# Tuning an antibody Fv against a LexA DNA-binding domain

The starting design is an antibody Fv that sits across a mostly helical, glutamate-rich face of a LexA repressor DNA-binding domain-containing protein from Hyphomicrobiales.

Target: MTSLSETAAELIRTDPALANEVARQLAPSVGGLTERQAEALAFIRSYSAERGVTPTFSEIMNELGLHSKAGVHRILTALEERGFIERMPKRARAISLKAAA

Starting design: VH: EVQLQESGPSLVKPSQTLSLTCSVTGDSITNNDWSWIRKFPGNKLEYMGYIDYDGGAYYHPSLKSRISITRDTSKNQHYLQLSSVTTEDTATYYCANHSLRYWGEGTLVTVSA VL: DIVLTQSPATLSVTPGDSVSLSCRASQSVYSSLHWYQQKSHESPRLLIKYGSILKSGIPSRFSGSGSGTDFTLSINSVETEDFGMYFCQQSSPNSQTFGGGTKLEIK

This is the structural model for those sequences.
Amino acid sequence: MTSLSETAAELIRTDPALANEVARQLAPSVGGLTERQAEALAFIRSYSAERGVTPTFSEIMNELGLHSKAGVHRILTALEERGFIERMPKRARAISLKAAA
Amino acid sequence: EVQLQESGPSLVKPSQTLSLTCSVTGDSITNNDWSWIRKFPGNKLEYMGYIDYDGGAYYHPSLKSRISITRDTSKNQHYLQLSSVTTEDTATYYCANHSLRYWGEGTLVTVSA
Amino acid sequence: DIVLTQSPATLSVTPGDSVSLSCRASQSVYSSLHWYQQKSHESPRLLIKYGSILKSGIPSRFSGSGSGTDFTLSINSVETEDFGMYFCQQSSPNSQTFGGGTKLEIK
């Protein structure tokens, strides 16, 4: 009889795509967000609750420790696609939080 | 990967100025904000202040009269100066990025006559 | 300043035990509470951001919960490499503060 630990190790070796999907499903429940996406959302929520406005793009870059505008853009796009935020063009504070689903 | 390393004297006499350097590799210091933290004997951590990406410095109020954080972008370094030190400033000093995700190794500074 | 009170100050356990470490804030920090581990002669290591987000590379036996003023770091089945100091830290605007720490030591 094989332990669960041995069975999990076998799955990781023989079907990495399934193992990755299992890991995604078992991640913290914020819509399957990556670590960086979850951090960005938590920052936006905490900043907004405390300040009454959402953070700027630059403030998000600094919080995440990222030097790439493209990287932050991908994170925000992912949050928007999953319905956690929406972006408003032509605004200095262009992010609006959406109600939790 | 961003890496940080503190350097400077390990022994400073009372009333002198403590001066430390943080050398950053793996990113330009103009791309982030950078913090100084110290750990006292007895495991108490104190956030000292930070320098932002455009060179503005911000300090914990209890240190504001004695602290200076500056930088040299051509060397990719930022600096801590703490004036009029006493034995109560004996601590391990760390530099870190602003969100405290990346930390230097720390350097012990002893203030002793 | 927002005061973070960690309890207990020291926690003595046998490897394999499960433990919970408490951090209480003097006022709401919303979810801006983070957890660090520091072993002897090492720099602090980030474990958890925003109360519950486990940093990549940290073992899944670590978890965090809480919001507002009461936060908990849990270690399921402590391993020998887990002994050391644990600090909470809050990052509310205009002020960052640390808790006094909890020492996790072998019984």

Binder residues are labelled HC (heavy chain, VH) or LC (light chain, VL), and unlabelled residues belong to the target. Numbering runs sequentially along each chain. Every structure and outcome here comes from computer prediction, and nothing has been measured in a lab.

The LC lies along the helix running from Glu35 to Arg51, while the HC covers Asn62, Glu63 and the loop out to His67. HC Arg101 and LC Lys49 supply salt bridges. Each trial is compared with the parent sequence, meaning the best design up to that point.

## Trial 1: HC D33Y; LC Y30G, S31T, K55M

HC Asp33 rests on Asn62, LC Tyr30 covers Ser46, Ala49 and Glu50, LC Ser31 hydrogen-bonds to Ser46, and LC Lys55 grazes Glu35.

The combination is predicted to weaken binding greatly, and no reliable pose emerges. Stripping LC position 30 to glycine while adding a branched side chain next door may loosen the hold around Ser46.

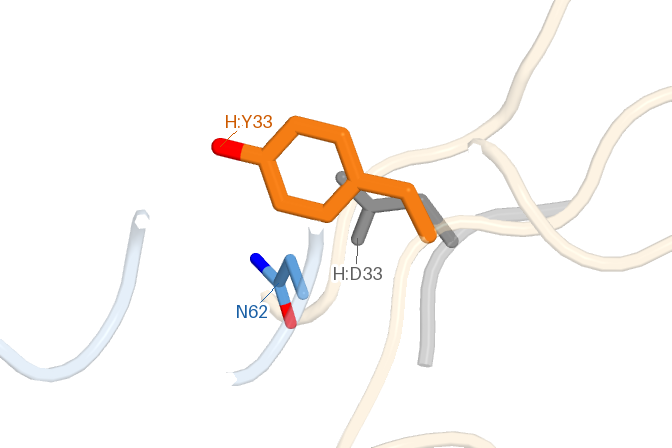
HC D33Y beside Asn62, with the old side chain gray, the new one orange and target residues blue. The close-ups each come from a single predicted structure, whose polar contacts are dashed; the text follows the consensus of the predictions, so the two can differ.

## Trial 2: HC N31S, R101Y; LC Y50L, L54I

HC Asn31 touches His67, and HC Arg101 pairs with Glu35 and Glu39. LC Tyr50 lies against Glu39, Ala42 and Phe43 and hydrogen-bonds to Glu63, while LC Leu54 skims Glu35.

This variant scores far below the parent sequence, with no dependable pose. Losing both a positive charge and an aromatic hydrogen-bond donor among the glutamates is the likely cost.

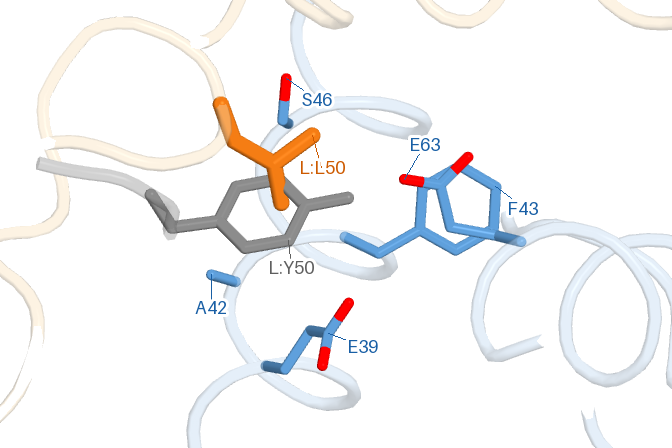
LC Y50L with Glu39, Ala42, Phe43, Ser46 and Glu63.

## Trial 3: HC N97I, R101I; LC S92H, P93Q

HC Arg101 holds its two salt bridges, and LC Pro93 sits against Glu50 and Arg51. HC Asn97 only brushes Gly65, as LC Ser92 does Glu50.

These changes are predicted to be very damaging, leaving the pose uncertain. Isoleucine cannot pair with carboxylates as HC Arg101 does, which may be part of the reason.

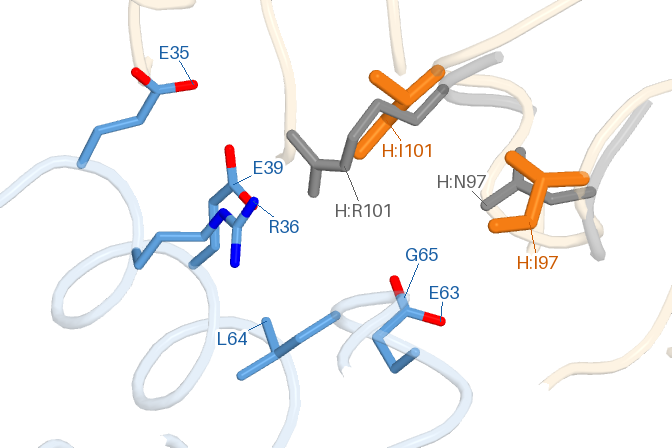
HC R101I and N97I overlaid on the parent pose, near Glu35, Arg36, Glu39, Glu63 and Gly65.

## Trial 4: HC H98Y; LC P93R

HC His98 has no consistent target contact, and LC Pro93 leans on Glu50 and Arg51.

On this parent sequence, the pair is predicted to weaken binding sharply. No trustworthy pose results, and the old contacts don't explain why.

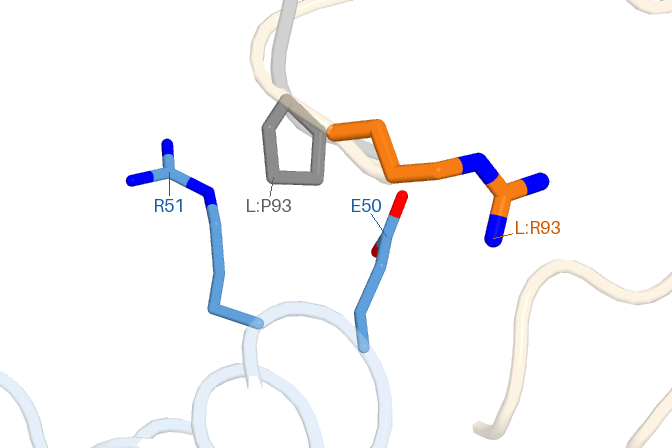
LC P93R overlaid on the parent pose, beside Glu50 and Arg51.

## Trial 5: HC D27S, D33S; LC Y50S, S56D

HC Asp27 touches His67 and HC Asp33 touches Asn62. LC Tyr50 spans Glu39, Ala42, Phe43 and Glu63, and the LC Ser56 backbone hydrogen-bonds to Glu35.

The result scores far below the parent sequence and has no convincing pose. Serine probably leaves a gap where the LC Tyr50 ring was, and LC Asp56 could repel Glu35.

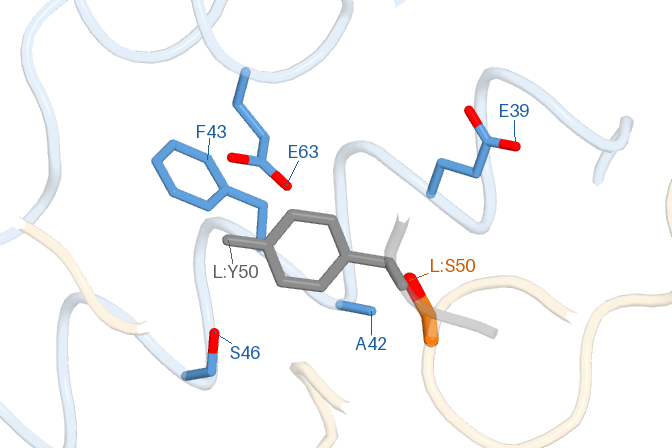
LC Y50S with Glu39, Ala42, Phe43, Ser46 and Glu63.

## Trial 6: HC Y53I; LC Y50S

HC Tyr53 just reaches Asn62, whereas LC Tyr50 contacts Glu39, Ala42, Phe43 and Glu63.

Predicted binding weakens greatly, and the model cannot place the Fv with confidence. Since HC Tyr53 is peripheral, LC Y50S is the stronger suspect.

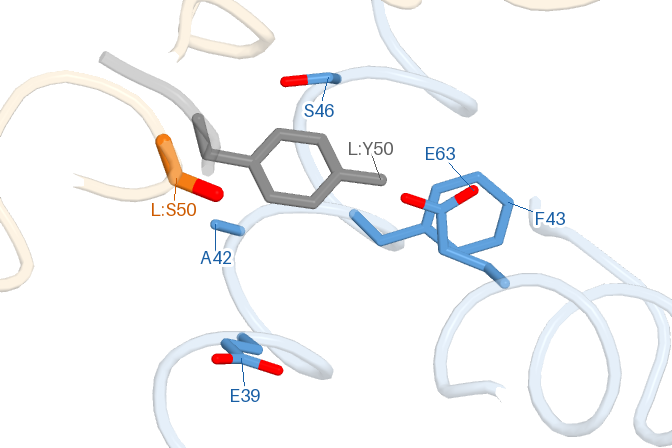
LC Y50S amid Glu39, Ala42, Phe43, Ser46 and Glu63.

## Trial 7: HC N32Q; LC S52E

HC Asn32 lightly touches Asn62, Gly65 and Leu66. LC Ser52 makes no regular contact.

Both are predicted to be tolerated, scoring about level, and the parent sequence stays. HC Gln32 settles against Gly65, while LC Glu52 remains clear of the target, which probably keeps its negative charge harmless.

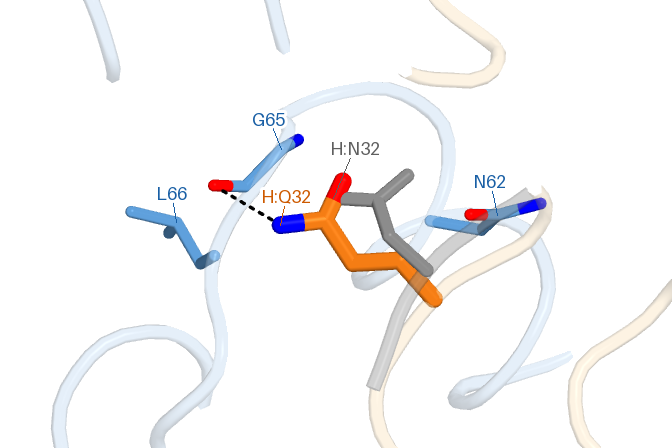
HC N32Q with Asn62, Gly65 and Leu66.

## Trial 8: HC N32L, D33Y; LC Y30L, K55R

HC Asn32 skims Asn62, Gly65 and Leu66, and HC Asp33 rests on Asn62. LC Tyr30 covers Ser46, Ala49 and Glu50, and LC Lys55 grazes Glu35.

Together these are predicted to strengthen binding, and all four enter the parent sequence. HC Leu32 packs against Gly65, HC Tyr33 adds a backbone hydrogen bond to Asn62, and HC Tyr102 now packs and hydrogen-bonds at Gly65. LC Leu30 keeps only Glu50, LC Arg55 still grazes Glu35, and LC Ile53 shifts from Glu39 to Glu35.

A closer HC fit around the target loop may explain the gain, though no change is isolated. HC D33Y also appears in trial 1, so its companions evidently matter.

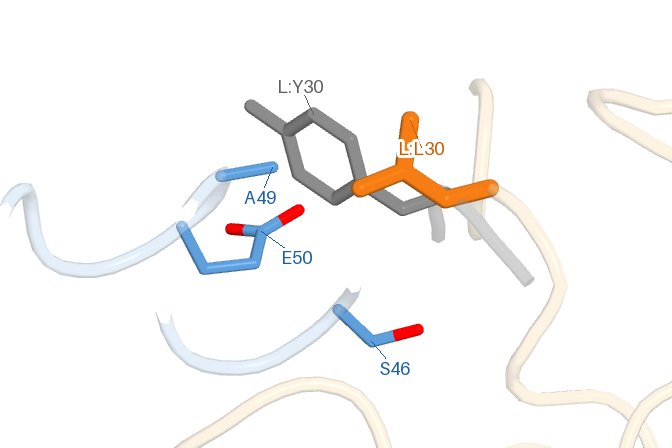
LC Y30L with Ser46, Ala49 and Glu50.

## Trial 9: HC R101M; LC Y50K

HC Arg101 bridges Glu35 and Glu39 while lying against like-charged Arg36. LC Tyr50 covers Glu39, Ala42 and Phe43 and bonds to Glu63.

The pair is predicted to be severely damaging, with no reliable pose. Methionine removes the repulsion from Arg36 but also both salt bridges, and lysine is probably a poor substitute for a flat ring.

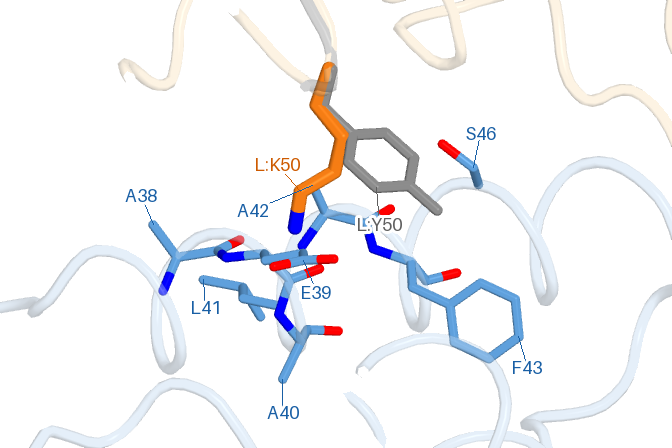
LC Y50K overlaid on the parent pose, near Ala38, Glu39, Ala42, Phe43 and Ser46.

## Trial 10: HC Y53H; LC Y50K, R55K, P93T

HC Tyr53 now rests on Ser58. LC Tyr50 sits between Glu39, Ala42, Phe43 and Glu63, LC Arg55 brushes Glu35, and LC Pro93 meets Glu50 and Arg51.

This set scores far below the parent sequence, its pose unresolved. HC Arg101 is intact this time, adding to the suspicion against LC Y50K.

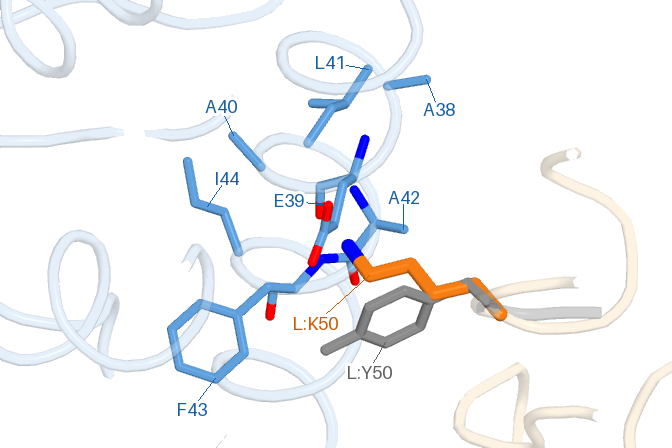
LC Y50K overlaid on the parent pose, near Ala38, Glu39, Ala42 and Phe43.

## Trial 11: HC H98Y; LC P93R

The changes from trial 4 return on the updated parent sequence, where HC His98 grazes Asn62 and LC Pro93 still touches Glu50 and Arg51.

Here they are predicted to be advantageous, and both are carried forward. HC Tyr98 packs against Asn62. LC Arg93 rests on Glu50 and hydrogen-bonds to it through the backbone, with no salt bridge seen. LC Ser92 also bonds to Glu50, and HC Leu32 reaches Met61 and His67, while HC Tyr102 loses its bond to Gly65.

Replacing proline frees a backbone NH, which may help at Glu50. The reversal from trial 4 suggests that the pair depends on the trial 8 changes, perhaps because they steady the pose.

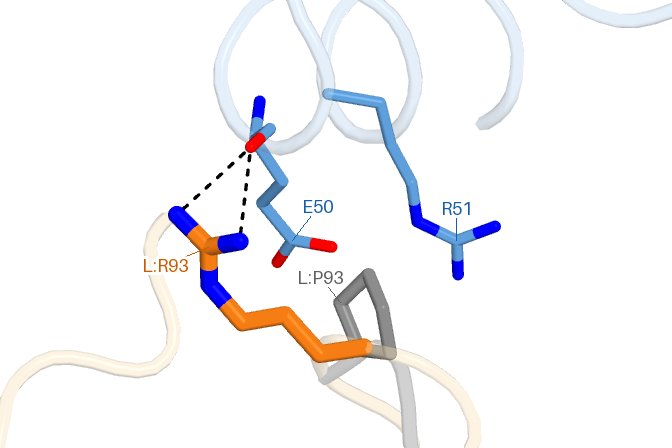
LC P93R with Glu50 and Arg51.

## Trial 12: LC K49R, Y50I, L54R, S92R

LC Lys49 touches Glu39 and forms a salt bridge with Glu63, and LC Tyr50 contacts both, plus Ala42 and Phe43. LC Leu54 skims Glu35, and LC Ser92 bonds to Glu50.

A large drop in binding is predicted, with no credible pose. Extra positive charge apparently cannot make up for disturbing these closely fitted contacts.

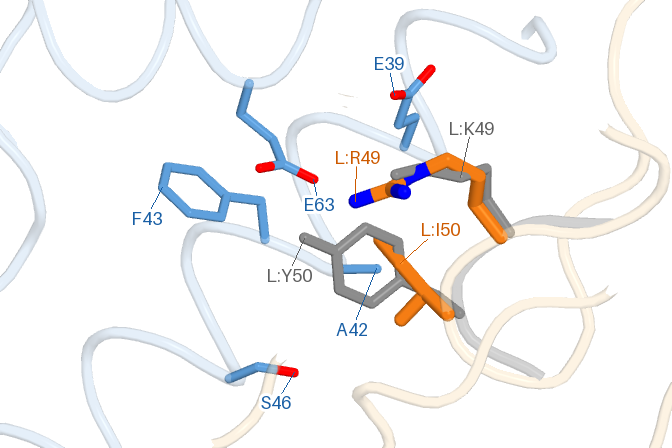
LC Y50I and K49R overlaid on the parent pose, with Glu39, Ala42, Phe43, Ser46 and Glu63.

## Trial 13: HC D27E; LC Y50N, S56P, S92Y

Each original residue makes a hydrogen bond: HC Asp27 to His67, LC Tyr50 to Glu63, LC Ser56 to Glu35 and LC Ser92 to Glu50.

The variant scores far below the parent sequence and lacks a settled pose. Asparagine is probably too short to stand in for LC Tyr50, and LC Pro56 has neither a backbone NH nor a hydroxyl to offer Glu35.

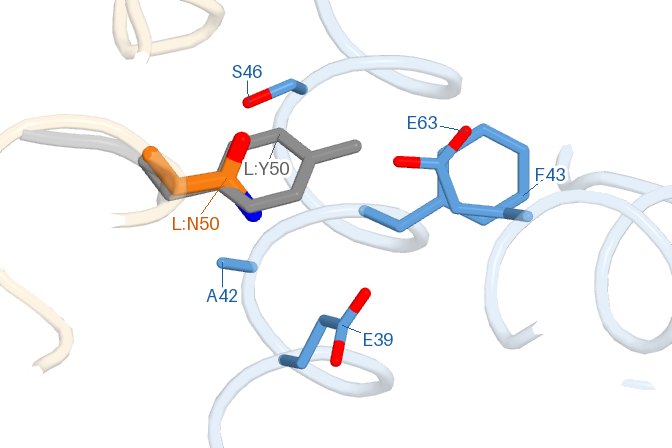
LC Y50N overlaid on the parent pose, with Glu39, Ala42, Phe43, Ser46 and Glu63.

## Trial 14: HC N31T, S99R; LC Y50K, N94Q

HC Ser99 nestles against Glu63 and bonds to its backbone, and LC Tyr50 bonds to the same residue while covering Glu39, Ala42 and Phe43. HC Asn31 grazes Asn62, and LC Asn94 grazes Arg51.

These changes are predicted to weaken binding heavily, and no firm pose appears. Two long, positive side chains may crowd Glu63 despite their complementary charge.

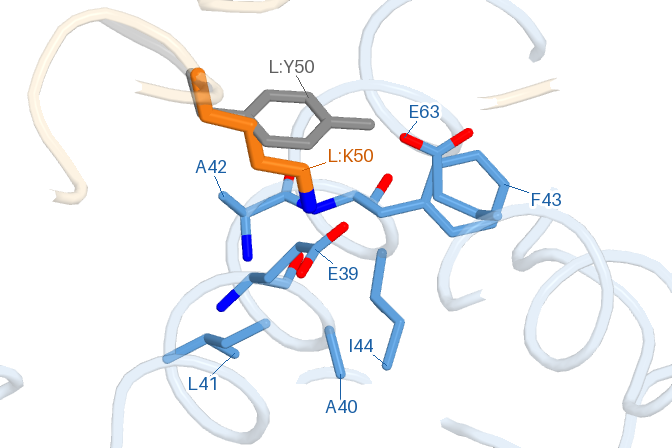
LC Y50K overlaid on the parent pose, near Glu39, Ala42, Phe43 and Glu63.

## Trial 15: HC Y102A; LC Y50R

HC Tyr102 now only brushes Arg36 and Gly65, while LC Tyr50 keeps its contacts with Glu39, Ala42, Phe43 and Glu63.

Predicted damage is large, and the pose is uncertain. Arginine seems unable to reproduce the tyrosine's packing, though HC Y102A could contribute.

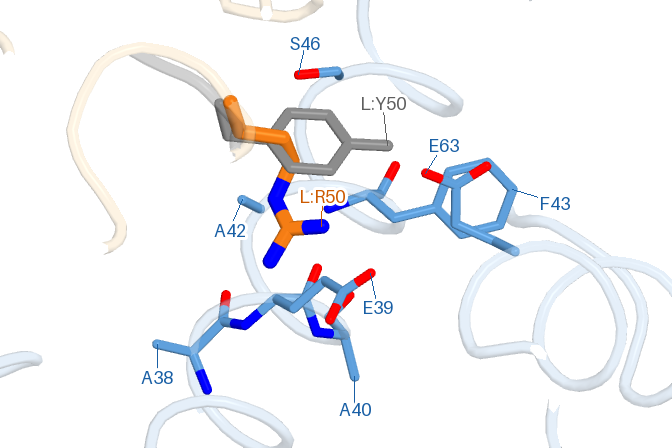
LC Y50R overlaid on the parent pose, near Glu39, Ala42, Phe43, Ser46 and Glu63.

## Trial 16: HC D27T, N31S, Y33S; LC S32G

HC Asp27 bonds to His67, HC Asn31 skims Asn62, and HC Tyr33 packs on Asn62 with a backbone hydrogen bond. LC Ser32 lightly touches Ser46 and Glu50.

The set is predicted to be roughly neutral and is not carried forward. HC Thr27 and HC Ser31 both touch His67, and HC Ser33 keeps the backbone bond to Asn62 while adding a side-chain one. HC Tyr53 gains Ser58 and Asn62, and HC Tyr102 bonds to Gly65 again. Meanwhile, HC Leu32 loses Met61 and His67, and LC Leu30 loses Glu50. The gains and losses appear to cancel.

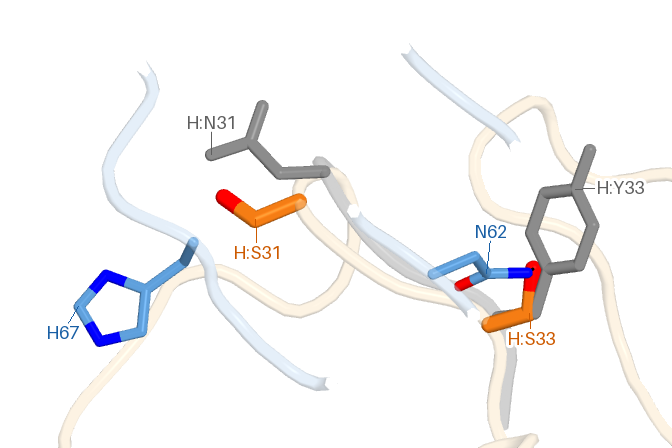
HC Y33S and N31S with Asn62 and His67, the parent laid onto the variant's pose.

## Trial 17: HC S99K; LC S31N

HC Ser99 hydrogen-bonds to the Glu63 backbone, and LC Ser31 to Ser46.

The pair scores far below the parent sequence, without a dependable pose. Both sites may need a small hydroxyl side chain, as enlarging them also fares badly in trials 1 and 14.

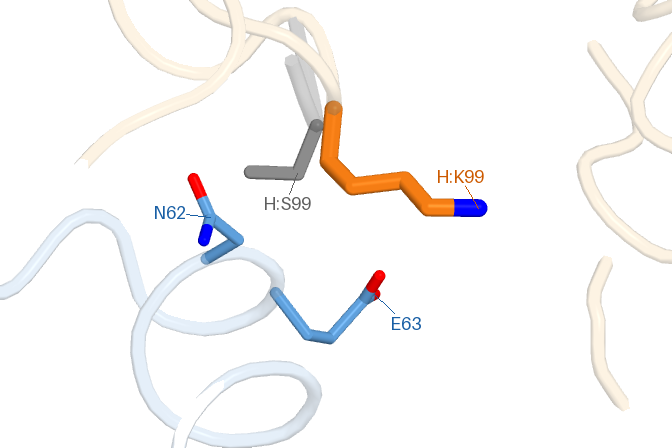
HC S99K overlaid on the parent pose, beside Asn62 and Glu63.

## The resulting design and what the target wants

The best design comes from trial 11 and carries HC N32L, D33Y and H98Y with LC Y30L, K55R and P93R. It scores far above the start, with a moderately confident predicted interface.

Final design: VH: EVQLQESGPSLVKPSQTLSLTCSVTGDSITNLYWSWIRKFPGNKLEYMGYIDYDGGAYYHPSLKSRISITRDTSKNQHYLQLSSVTTEDTATYYCANYSLRYWGEGTLVTVSA VL: DIVLTQSPATLSVTPGDSVSLSCRASQSVLSSLHWYQQKSHESPRLLIKYGSILRSGIPSRFSGSGSGTDFTLSINSVETEDFGMYFCQQSSRNSQTFGGGTKLEIK

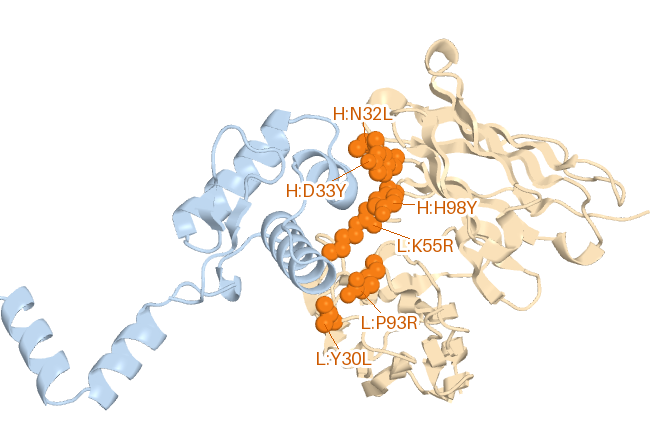
The final complex, target pale blue and binder pale orange, with changed side chains as orange spheres.

The predictions favor a core of LC Tyr50 lying across Glu39, Ala42 and Phe43 and bonding to Glu63, flanked by the positive charges of HC Arg101 and LC Lys49. Small hydroxyl side chains suit HC Ser99 at Glu63, LC Ser31 at Ser46, LC Ser56 at Glu35 and LC Ser92 at Glu50. Every variant altering one of these scores far lower, although each carries other changes too.

The edges look more adaptable. The predictions favor leucine at HC position 32 and tyrosine at HC position 98 around Asn62, and arginine at LC position 93 against Glu50, in the context of their accompanying changes. HC position 33 can make its backbone bond as either tyrosine or serine.

They argue against losing the central ring, neutralizing HC Arg101, or enlarging the snug serines. Even on this acidic face, added positive charge does not appear to substitute for fit.